Mutational analysis of an antibody Fv designed against a Bacillales ferrochelatase

The target was a ferrochelatase from Bacillales, possibly a single domain of that protein. The binding site was a largely helical surface, bordered by strands, where hydrophobic and aromatic side chains lay among charged ones.

Target sequence: MRGIVLLNPNYKIGDLHTNESFAIQKIVTDKYMEEKNISPVILNPYQIHLYYTIPHELLFNLQNRKTDQIDCLVLHSPETIERFIYIYPEKWLELCGYFKEIISVATQTPVRKYEAN

Starting Fv, heavy chain (HC) and light chain (LC): VH: QVQLQQSGPRLVRPSQTLSLTCAISGDSVSNKYSVWSWIRQSPSRGLEWLGRTRYILLRQNDYAVSVKSRITVNPDTSRNQFTLQLNSVTPEDTALYYCARTNVKIFGSGLVFDYWGQGTLVTVSS VL: QSALTQPASVSGSPGQSITISCTGTSSNVEYFDYVSWYQQHPDKAPKVLLYEVSKRPSGVSSRFSGSKSGNTASLTISGLQAEDQADYHCSSRASLRTLVFGGGTKLTVL

Co-folded model of the target and the binder:
């Protein structure tokens, strides 16, 4: 099972500072990847981290890769991607098309697959 | 082309639930690019967006703050329609109600209503 | 209502140009291009004229144009015609998840 982790360094969990929120997002998603034996996908050969933080950059890299669908996109929670969803809904739908599943770990809810119409 | 056909009662008593239906032809309620809204119009408040539903995995429904505690918008895939339920109505809910579509692939933002239903005048009165 | 303010009425003669204003805030007008315009004839549903401030959907006359300056968006109708007599509504994003309409403007063609 192969996946990509997308974190939001600018999102605040509750009243936490952004650096504390980012650390929690990373810990929670790393644990999920390990427990489910999900292998991280690396799209950029210069990538230092096993995660992404910029949805536009992730989409750009996926567009250039031209590969089969990746098994999952792993998020801490829906709130970490909310601004991208509402400001760039077409880009969000395109991004989702590169994945079989979207997983939100903090909700522990399996994210429903969407279908192309 | 896309057509939206509304149905529902014209008279609702105070404290009851207002229920309206919007039947869709030429598109699917489950189309991932389409977002389905209810909008109402009255002389005192003009056009007022009430809420929407969309067929995506995250953030399925959004509601206006003024009605958030009383409103539900539901898709019905089997009948290719969506519904408005507004609970505990008062005479202030008397208005001309519209259903409307947004297409995010065409307009990019989900904020542009390109197809509207014919309108249903709902009176809330004893 | 909301943060979008329109004049209650505007009038003009056939052949003239008229402008309808929609005044909001930095977040719903000035800094972002979320303003749309709708025309509504009596007993009809609204019809979109413009979106993203100035873009026209297919089938909308080039006599309708849009612009903004500061917190004010404007709809301009050139070569005013009798059939332009209608109500005009602006809309924009109210918050990340919500949107709002202006109060509407009644255009009378004299």
């Amino acid at each position: 099972m192969r996946g990509i982790v997308l974190l939001n360094p600018n999102y605040k969990i509750g009243d936490l500072h952004t650096n504390e929120s980012f650390a929690i997002q990373k810990i929670v998603t790393d644990k999920y990847m390990e427990e489910k034996n999900i292998s991280p996908v690396i799209l950029n050969p210069y990538q230092i981290h096993l995660y992404y933080t910029i949805p536009h950059e992730l989409l750009f890299n996926l567009q250039n890769r031209k590969t089969d669908q990746i098994d999952c996109l792993v998020l801490h929670s829906p709130e970490t991607i909310e601004r991208f969803i509402y400001i760039y809904p077409e880009k969000w739908l395109e991004l989702c098309g590169y994945f079989k599943e979207i997983i939100s770990v903090a909700t522990q809810t399996p994210v429903r697959k969407y279908e192309a119409n | 082309q896309v057509q939206l056909q509304q149905s529902g009662p014209r008279l609702v008593r105070p404290s009851q639930t207002l229920s309206l239906t919007c039947a869709i032809s030429g598109d699917s309620v489950s189309n991932k690019y389409s977002v389905w809204s209810w909008i109402r119009q009255s002389p005192s408040r003009g056009l007022e967006w009430l809420g929407r539903t969309r067929y995506i995995l995250l953030r399925q429904n959004d509601y206006a703050v003024s009605v958030k505690s009383r409103i539900t918008v539901n898709p019905d895939t089997s009948r290719n329609q969506f519904t408005l339920q507004l609970n505990s109505v008062t005479p202030e809910d008397t208005a001309l109600y519209y259903c409307a579509r947004t297409n995010v692939k065409i307009f990019g933002s989900g904020l542009v209503f390109d197809y509207w239903g014919q309108g249903t005048l709902v009176t809330v009165s004893s | 209502q909301s943060a979008l303010t329109q004049p209650a009425s505007v009038s003009g003669s056939p052949g003239q140009s008229i402008t309808i204003s929609c005044t909001g805030t930095s977040s719903n007008v000035e800094y972002f291009d979320y303003v749309s315009w709708y025309q509504q004839h009596p007993d009809k549903a609204p019809k979109v004229l413009l979106y993203e401030v100035s873009k026209r959907p297919s089938g909308v006359s080039s006599r309708f144009s849009g612009s903004k300056s500061g917190n004010t968006a404007s709809l301009t109708i050139s070569g005013l015609q009798a059939e332009d007599q209608a109500d005009y509504h602006c809309s924009s994003r109210a918050s990340l998840r919500t949107l709002v309409f202006g109060g509407g403007t009644k255009l009378t063609v004299l």

Binder residues carry the prefix HC or LC, and residues without a prefix belong to the target. Numbering is sequential along each chain and follows no antibody convention. All structures and binding outcomes reported here were predicted by computation, and none was measured.

In the starting model, HC CDR-H2, LC CDR-L3 and the framework residue HC D62 converged on target Y86, while other contacts reached W92, L93 and P89. Each variant was made from, and compared with, the working design, meaning the best design up to that point.

(1) In the LC R93->V variant, binding to the target was predicted to be much weaker than in the starting design. The arginine, in CDR-L3, had donated a hydrogen bond to the backbone of Y86. A valine side chain is short and has no donor, which may explain the loss, although the variant could not be placed reliably on the target.

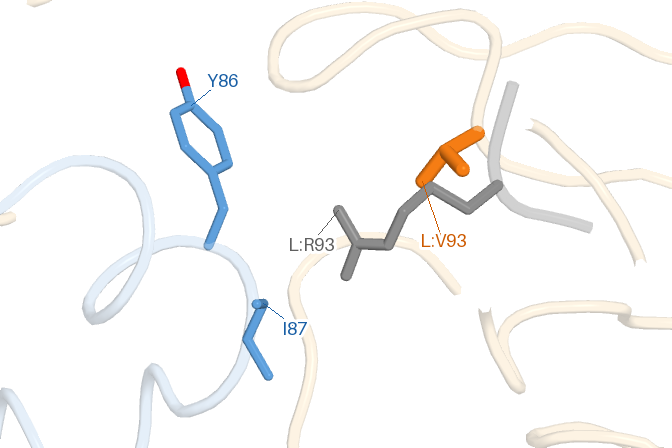
LC R93->V near target Y86 and I87, with the old side chain in gray, the new one in orange and target residues in blue. The close-ups each come from a single predicted structure, whose polar contacts are dashed; only those that persist from model to model count as bonds in the text.

(2) LC L96->I was likely a setback. In CDR-L3, the leucine had rested against E82, R83, Y86 and I87, whereas isoleucine reached only R83 and Y86. The two residues are alike in size and hydrophobicity, so the difference probably lay in shape, with isoleucine branching closer to the backbone.

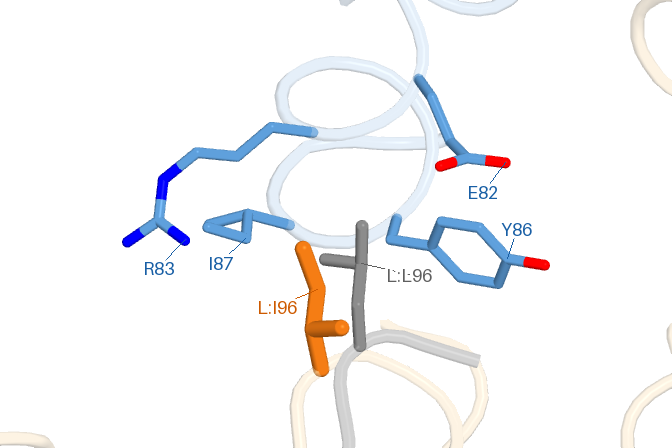
LC L96->I with target E82, R83, Y86 and I87.

(3) With LC L96->K, the binder's engagement with the target was expected to be severely impaired. No dependable model of the complex emerged. Lysine would bring a positive charge close to R83 and cover Y86 and I87 less well than leucine, which may have outweighed any attraction to E82.

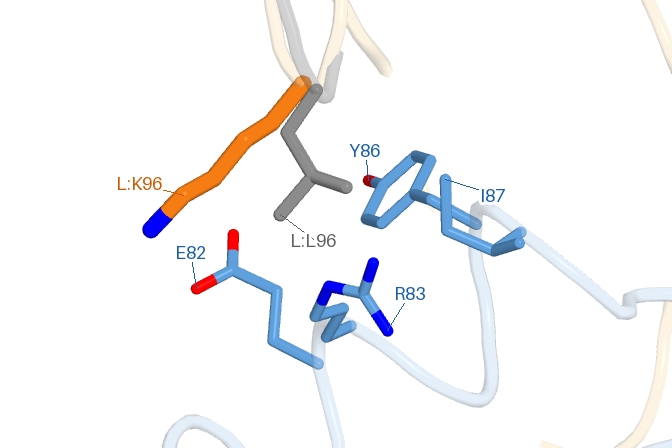
LC L96->K laid onto the earlier design's pose, beside target E82, R83, Y86 and I87.

(4) For the HC L58->K variant, the predicted affinity declined. This CDR-H2 leucine had sat against P78, I85 and W92, but lysine found no stable contact and the binder shifted on the target. A charged group was presumably costly to bury on this nonpolar patch. The starting sequence remained the working design.

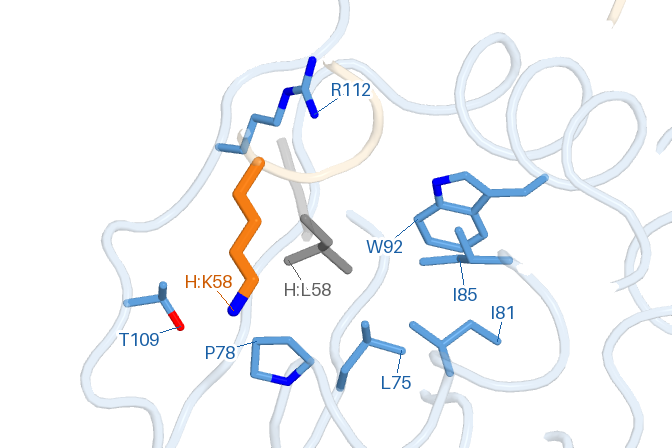
HC L58->K with target residues including P78, I81, I85 and W92.

(5) In the HC L58->Y variant, the modelled association was stronger than in the working design. Tyrosine kept the contact with P78, exchanged I85 and W92 for Y114, and formed a hydrogen bond to E82. Nearby, the backbone of HC I56 gained a hydrogen bond to W92. A large ring with a polar tip appeared to suit this border between nonpolar and charged surface. The mutation was carried forward.

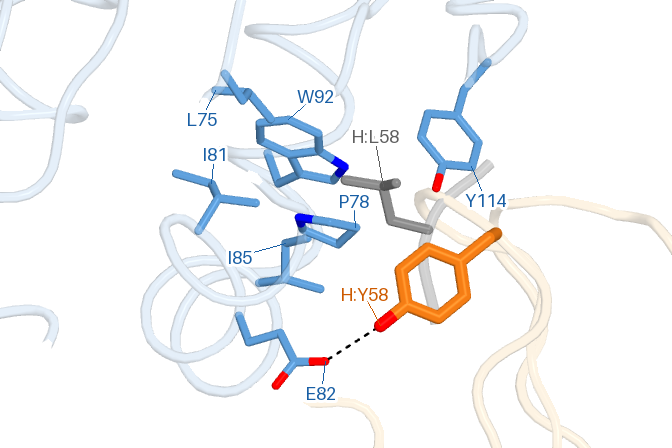
HC L58->Y with target residues including P78, E82, I85, W92 and Y114.

(6) The combination of HC Y58->H, HC K105->Q and HC S109->T was likely a major setback. Histidine still met P78 but lost both Y114 and the hydrogen bond to E82. In CDR-H3, HC positions 105 and 109 only grazed E90 and P89, respectively, before and after mutation. The contacts pointed toward the smaller ring at HC position 58, but its effect was not isolated.

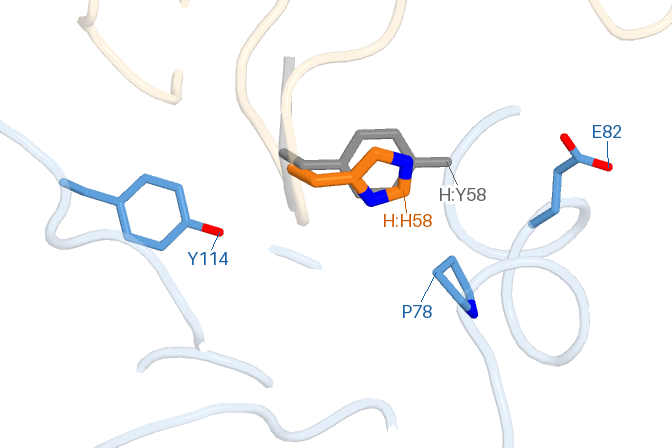
HC Y58->H with target P78, E82 and Y114.

(7) When the binder took on HC R54->Y, its engagement was predicted to be greatly impaired. The CDR-H2 arginine had lain against Y86, and the variant yielded no trustworthy binding orientation. One possibility was that a long, rigid phenol side chain could not fit where the flexible arginine had.

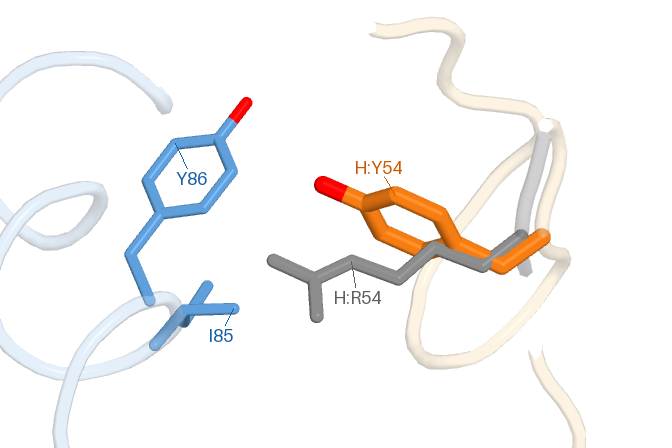
HC R54->Y superimposed on the earlier design's pose, with target I85 and Y86.

(8) For the HC Q60->H variant, the computed affinity fell. Glutamine at this CDR-H2 position had only brushed I85 and Y86, whereas histidine pressed against Y86 and hydrogen-bonded to it. However, the hydrogen bonds from the HC I56 backbone to W92 and from HC Y58 to E82 disappeared. The local gain seemed to come at a greater cost to the rest of the loop.

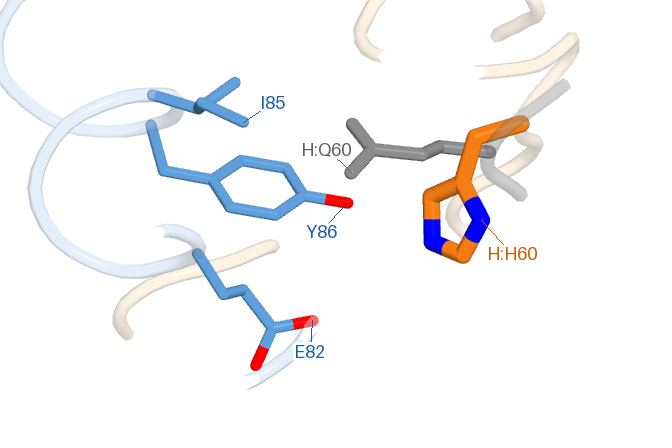
HC Q60->H with target E82, I85 and Y86.

(9) In the variant combining HC Y55->P, HC K105->E and HC D114->E, predicted binding was far weaker than in the working design. HC Y55 in CDR-H2 and HC D114 in CDR-H3 had made no lasting target contact, and HC K105 had only skimmed E90. The variant could not be positioned with confidence. Proline may have distorted CDR-H2, or HC E105 may have been repelled by E90, but these effects could not be separated.

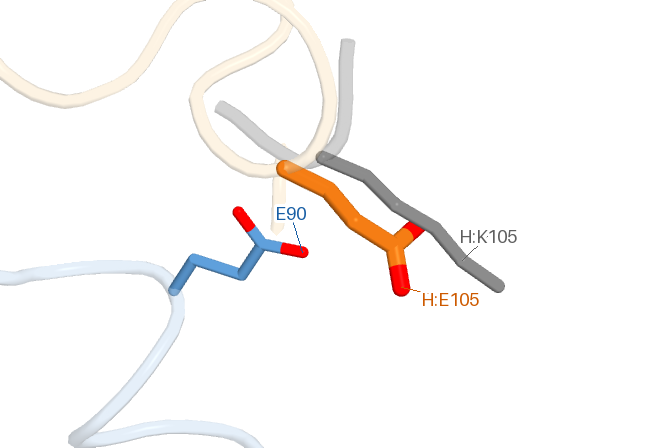
HC K105->E laid onto the earlier design's pose, near target E90.

(10) HC R54->H was likely an improvement. Histidine preserved the arginine's contact with Y86 and added a hydrogen bond to it. Elsewhere, LC L96 gained contact with E82, while HC I56 lost its packing against W92 and HC Y58 lost its hydrogen bond to E82, suggesting that this bond was dispensable. Given the result with tyrosine, a compact polar ring appeared to fit beside Y86 where a larger ring did not. The mutation joined HC L58->Y in the working design.

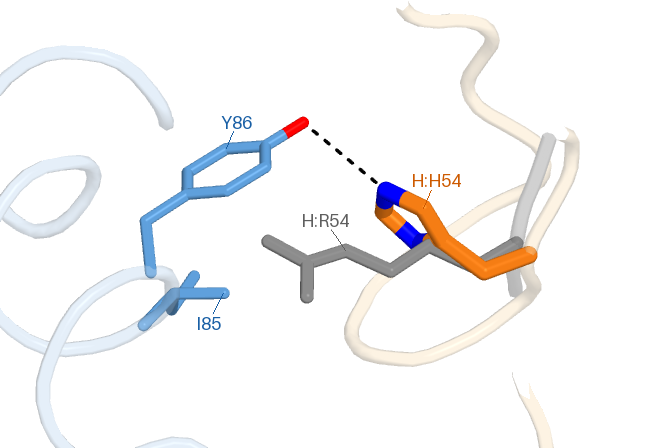
HC R54->H with target I85 and Y86.

(11) With LC R93->Y, engagement with the target was expected to be sharply reduced. Tyrosine lost the hydrogen bond to the Y86 backbone and made no persistent contact of its own. LC F32 and LC Y34 picked up interactions with I87, but HC K32 lost E115 and N117, and HC L57 lost Y114. Together with the valine result, this suggested a need for arginine's reach and hydrogen-bonding group.

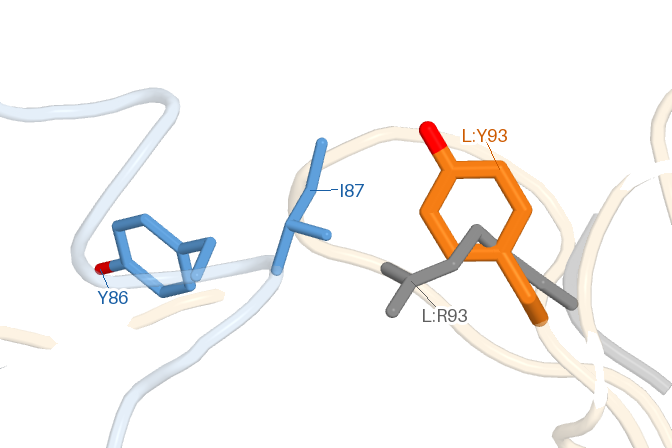
LC R93->Y with target Y86 and I87.

(12) For the HC V104->L variant, the predicted affinity held about steady. Both side chains leaned on P89 from CDR-H3, and the loss of a contact between HC K32 and N117 had no evident cost. The position seemed to tolerate a slightly larger aliphatic residue without benefiting from it, and valine was retained.

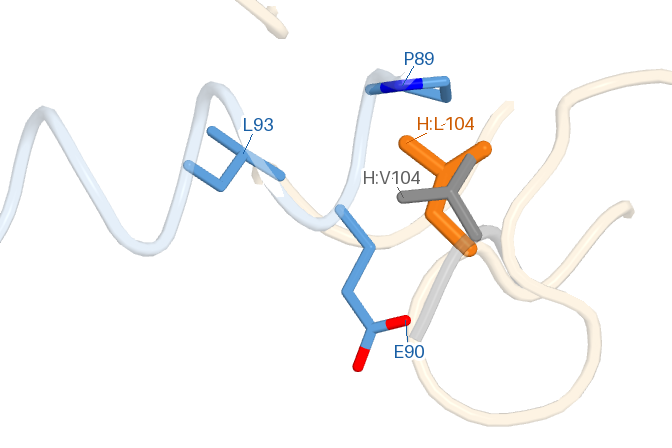
HC V104->L with target P89, E90 and L93.

(13) In the HC G110->S variant, modelled binding was about as strong as in the working design. This CDR-H3 glycine had made only glancing contact with P89, and serine was similarly marginal against Y86 and P89. The small side chain probably added too little surface to matter, and glycine stayed.

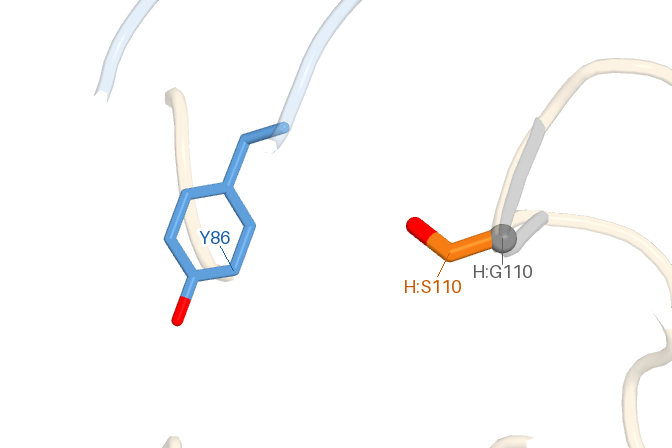
HC G110->S near target Y86.

(14) Together, HC L57->F, HC R59->Q and LC Y34->F were likely an improvement. In CDR-H2, HC L57 had contacted P78, I85, W92, I102 and Y114. Phenylalanine gave up Y114, kept the others and added I81. Neither residue at HC position 59 engaged the target consistently, and both residues at LC position 34, in CDR-L1, merely brushed I87. Contacts of HC K32 with N117 and HC I56 with I85 were lost. Better filling of the hydrophobic pocket was a plausible explanation, but no mutation was tested alone. All three were carried forward.

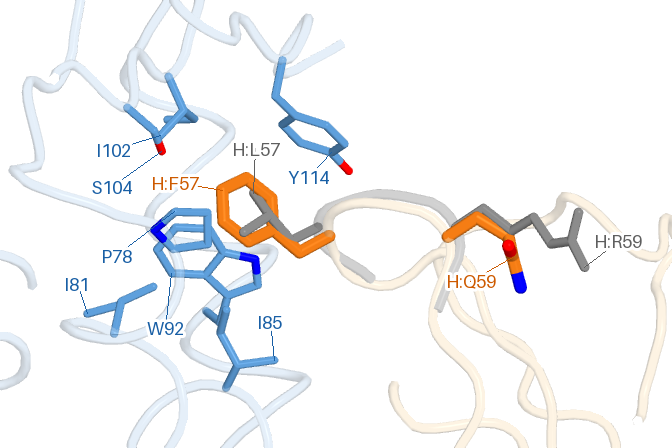
HC L57->F and HC R59->Q with target residues including P78, I81, I85, W92 and I102.

(15) When the binder took on HC F57->I, its engagement was predicted to be impaired. Isoleucine held I85 and W92 but no longer reached P78, I81 or I102. This single mutation supported a contribution from the phenylalanine and suggested that the pocket called for reach and bulk as well as hydrophobicity.

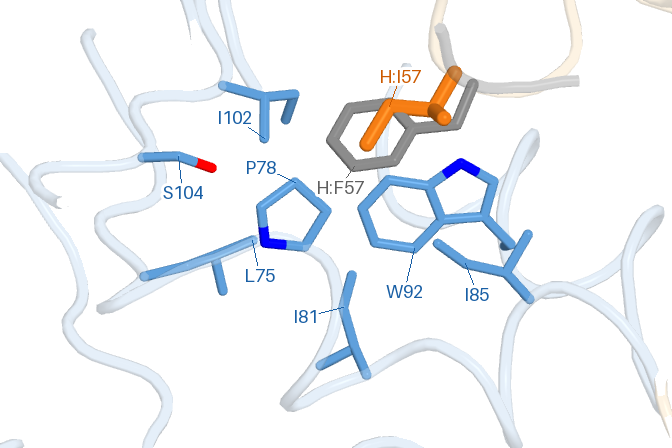
HC F57->I with target residues including P78, I81, I85, W92 and I102.

(16) For the LC L96->W variant, the computed affinity declined. Tryptophan touched R83 and I87 but lost leucine's contacts with E82 and Y86. Elsewhere, HC R52 met Y86 and HC I56 met I85, while LC R93 parted from I87. The indole was probably too bulky for a space that had also favored leucine over isoleucine and lysine.

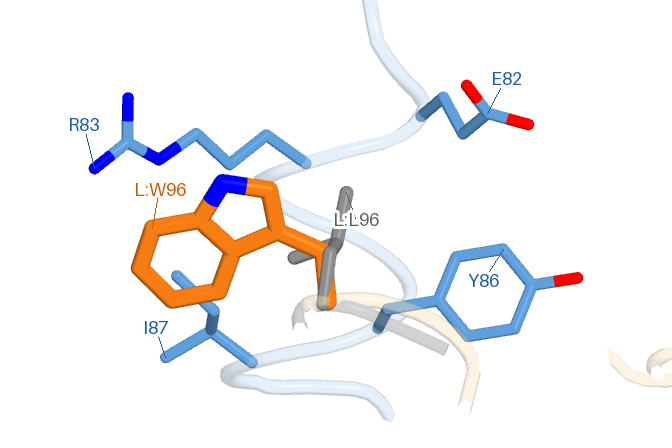
LC L96->W with target E82, R83, Y86 and I87.

(17) In the HC G108->R variant, binding was predicted to be roughly as strong as in the working design. The CDR-H3 glycine had lain at the fringe of I87, P89 and E90. Arginine settled against E90, though no salt bridge was seen, and LC R93 lost contact with I87. The gain and loss may have offset each other, and the mutation was not adopted.

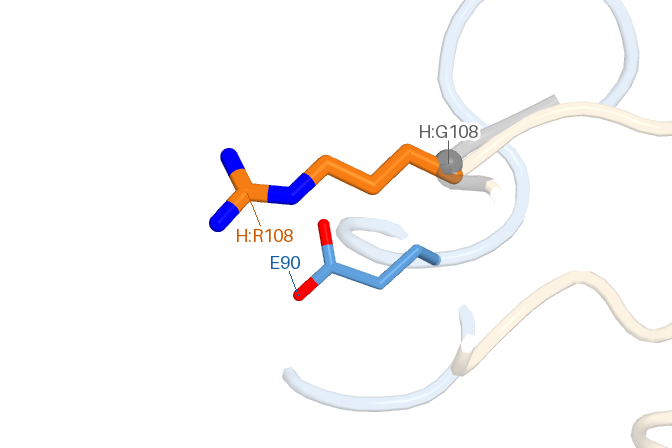
HC G108->R beside target E90.

The best design overall was variant 14, which carried HC R54->H, HC L57->F, HC L58->Y, HC R59->Q and LC Y34->F. It was predicted to bind far better than the starting design, and its interface was modelled with confidence.

Final sequence: VH: QVQLQQSGPRLVRPSQTLSLTCAISGDSVSNKYSVWSWIRQSPSRGLEWLGRTHYIFYQQNDYAVSVKSRITVNPDTSRNQFTLQLNSVTPEDTALYYCARTNVKIFGSGLVFDYWGQGTLVTVSS VL: QSALTQPASVSGSPGQSITISCTGTSSNVEYFDFVSWYQQHPDKAPKVLLYEVSKRPSGVSSRFSGSKSGNTASLTISGLQAEDQADYHCSSRASLRTLVFGGGTKLTVL

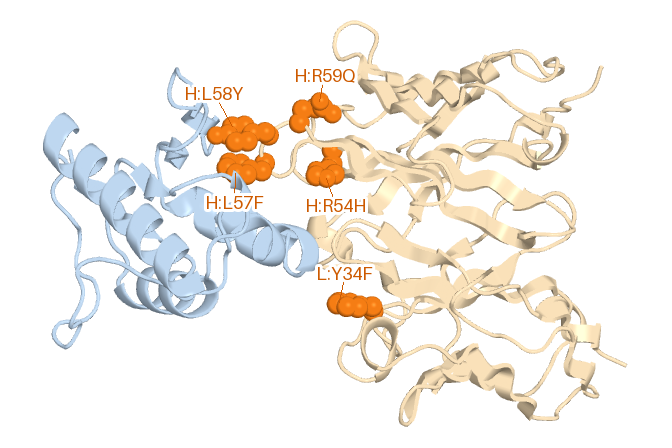
The whole final complex, with the target in pale blue, the binder in pale orange and side chains that differ from the start as orange spheres.

Taken together, the predictions favored a binder that surrounded target Y86 and filled the neighboring hydrophobic pocket. Around Y86, they favored a compact hydrogen-bonding histidine at HC position 54 and an arginine at LC position 93 to reach the target backbone. Leucine was preferred at LC position 96, where it spanned E82, R83, Y86 and I87. HC D62 also hydrogen-bonded to Y86, and LC R97 formed a salt bridge with E82, although neither was varied.

At the pocket formed by P78, I81, I85, W92 and I102, the models favored a large nonpolar ring, HC F57, with HC Y58 alongside against P78 and R112. HC I56 supported this loop through backbone hydrogen bonds to W92 and Y114. At HC position 104, either valine or leucine served to cover P89.

The predictions argued against lysine at HC position 58 or LC position 96, isoleucine at HC position 57 or LC position 96, bulky rings at HC position 54 or LC position 96, and replacement of LC R93. Enlarging side chains at the CDR-H3 fringe brought no predicted gain, and a new hydrogen bond did not ensure one when neighboring interactions were lost.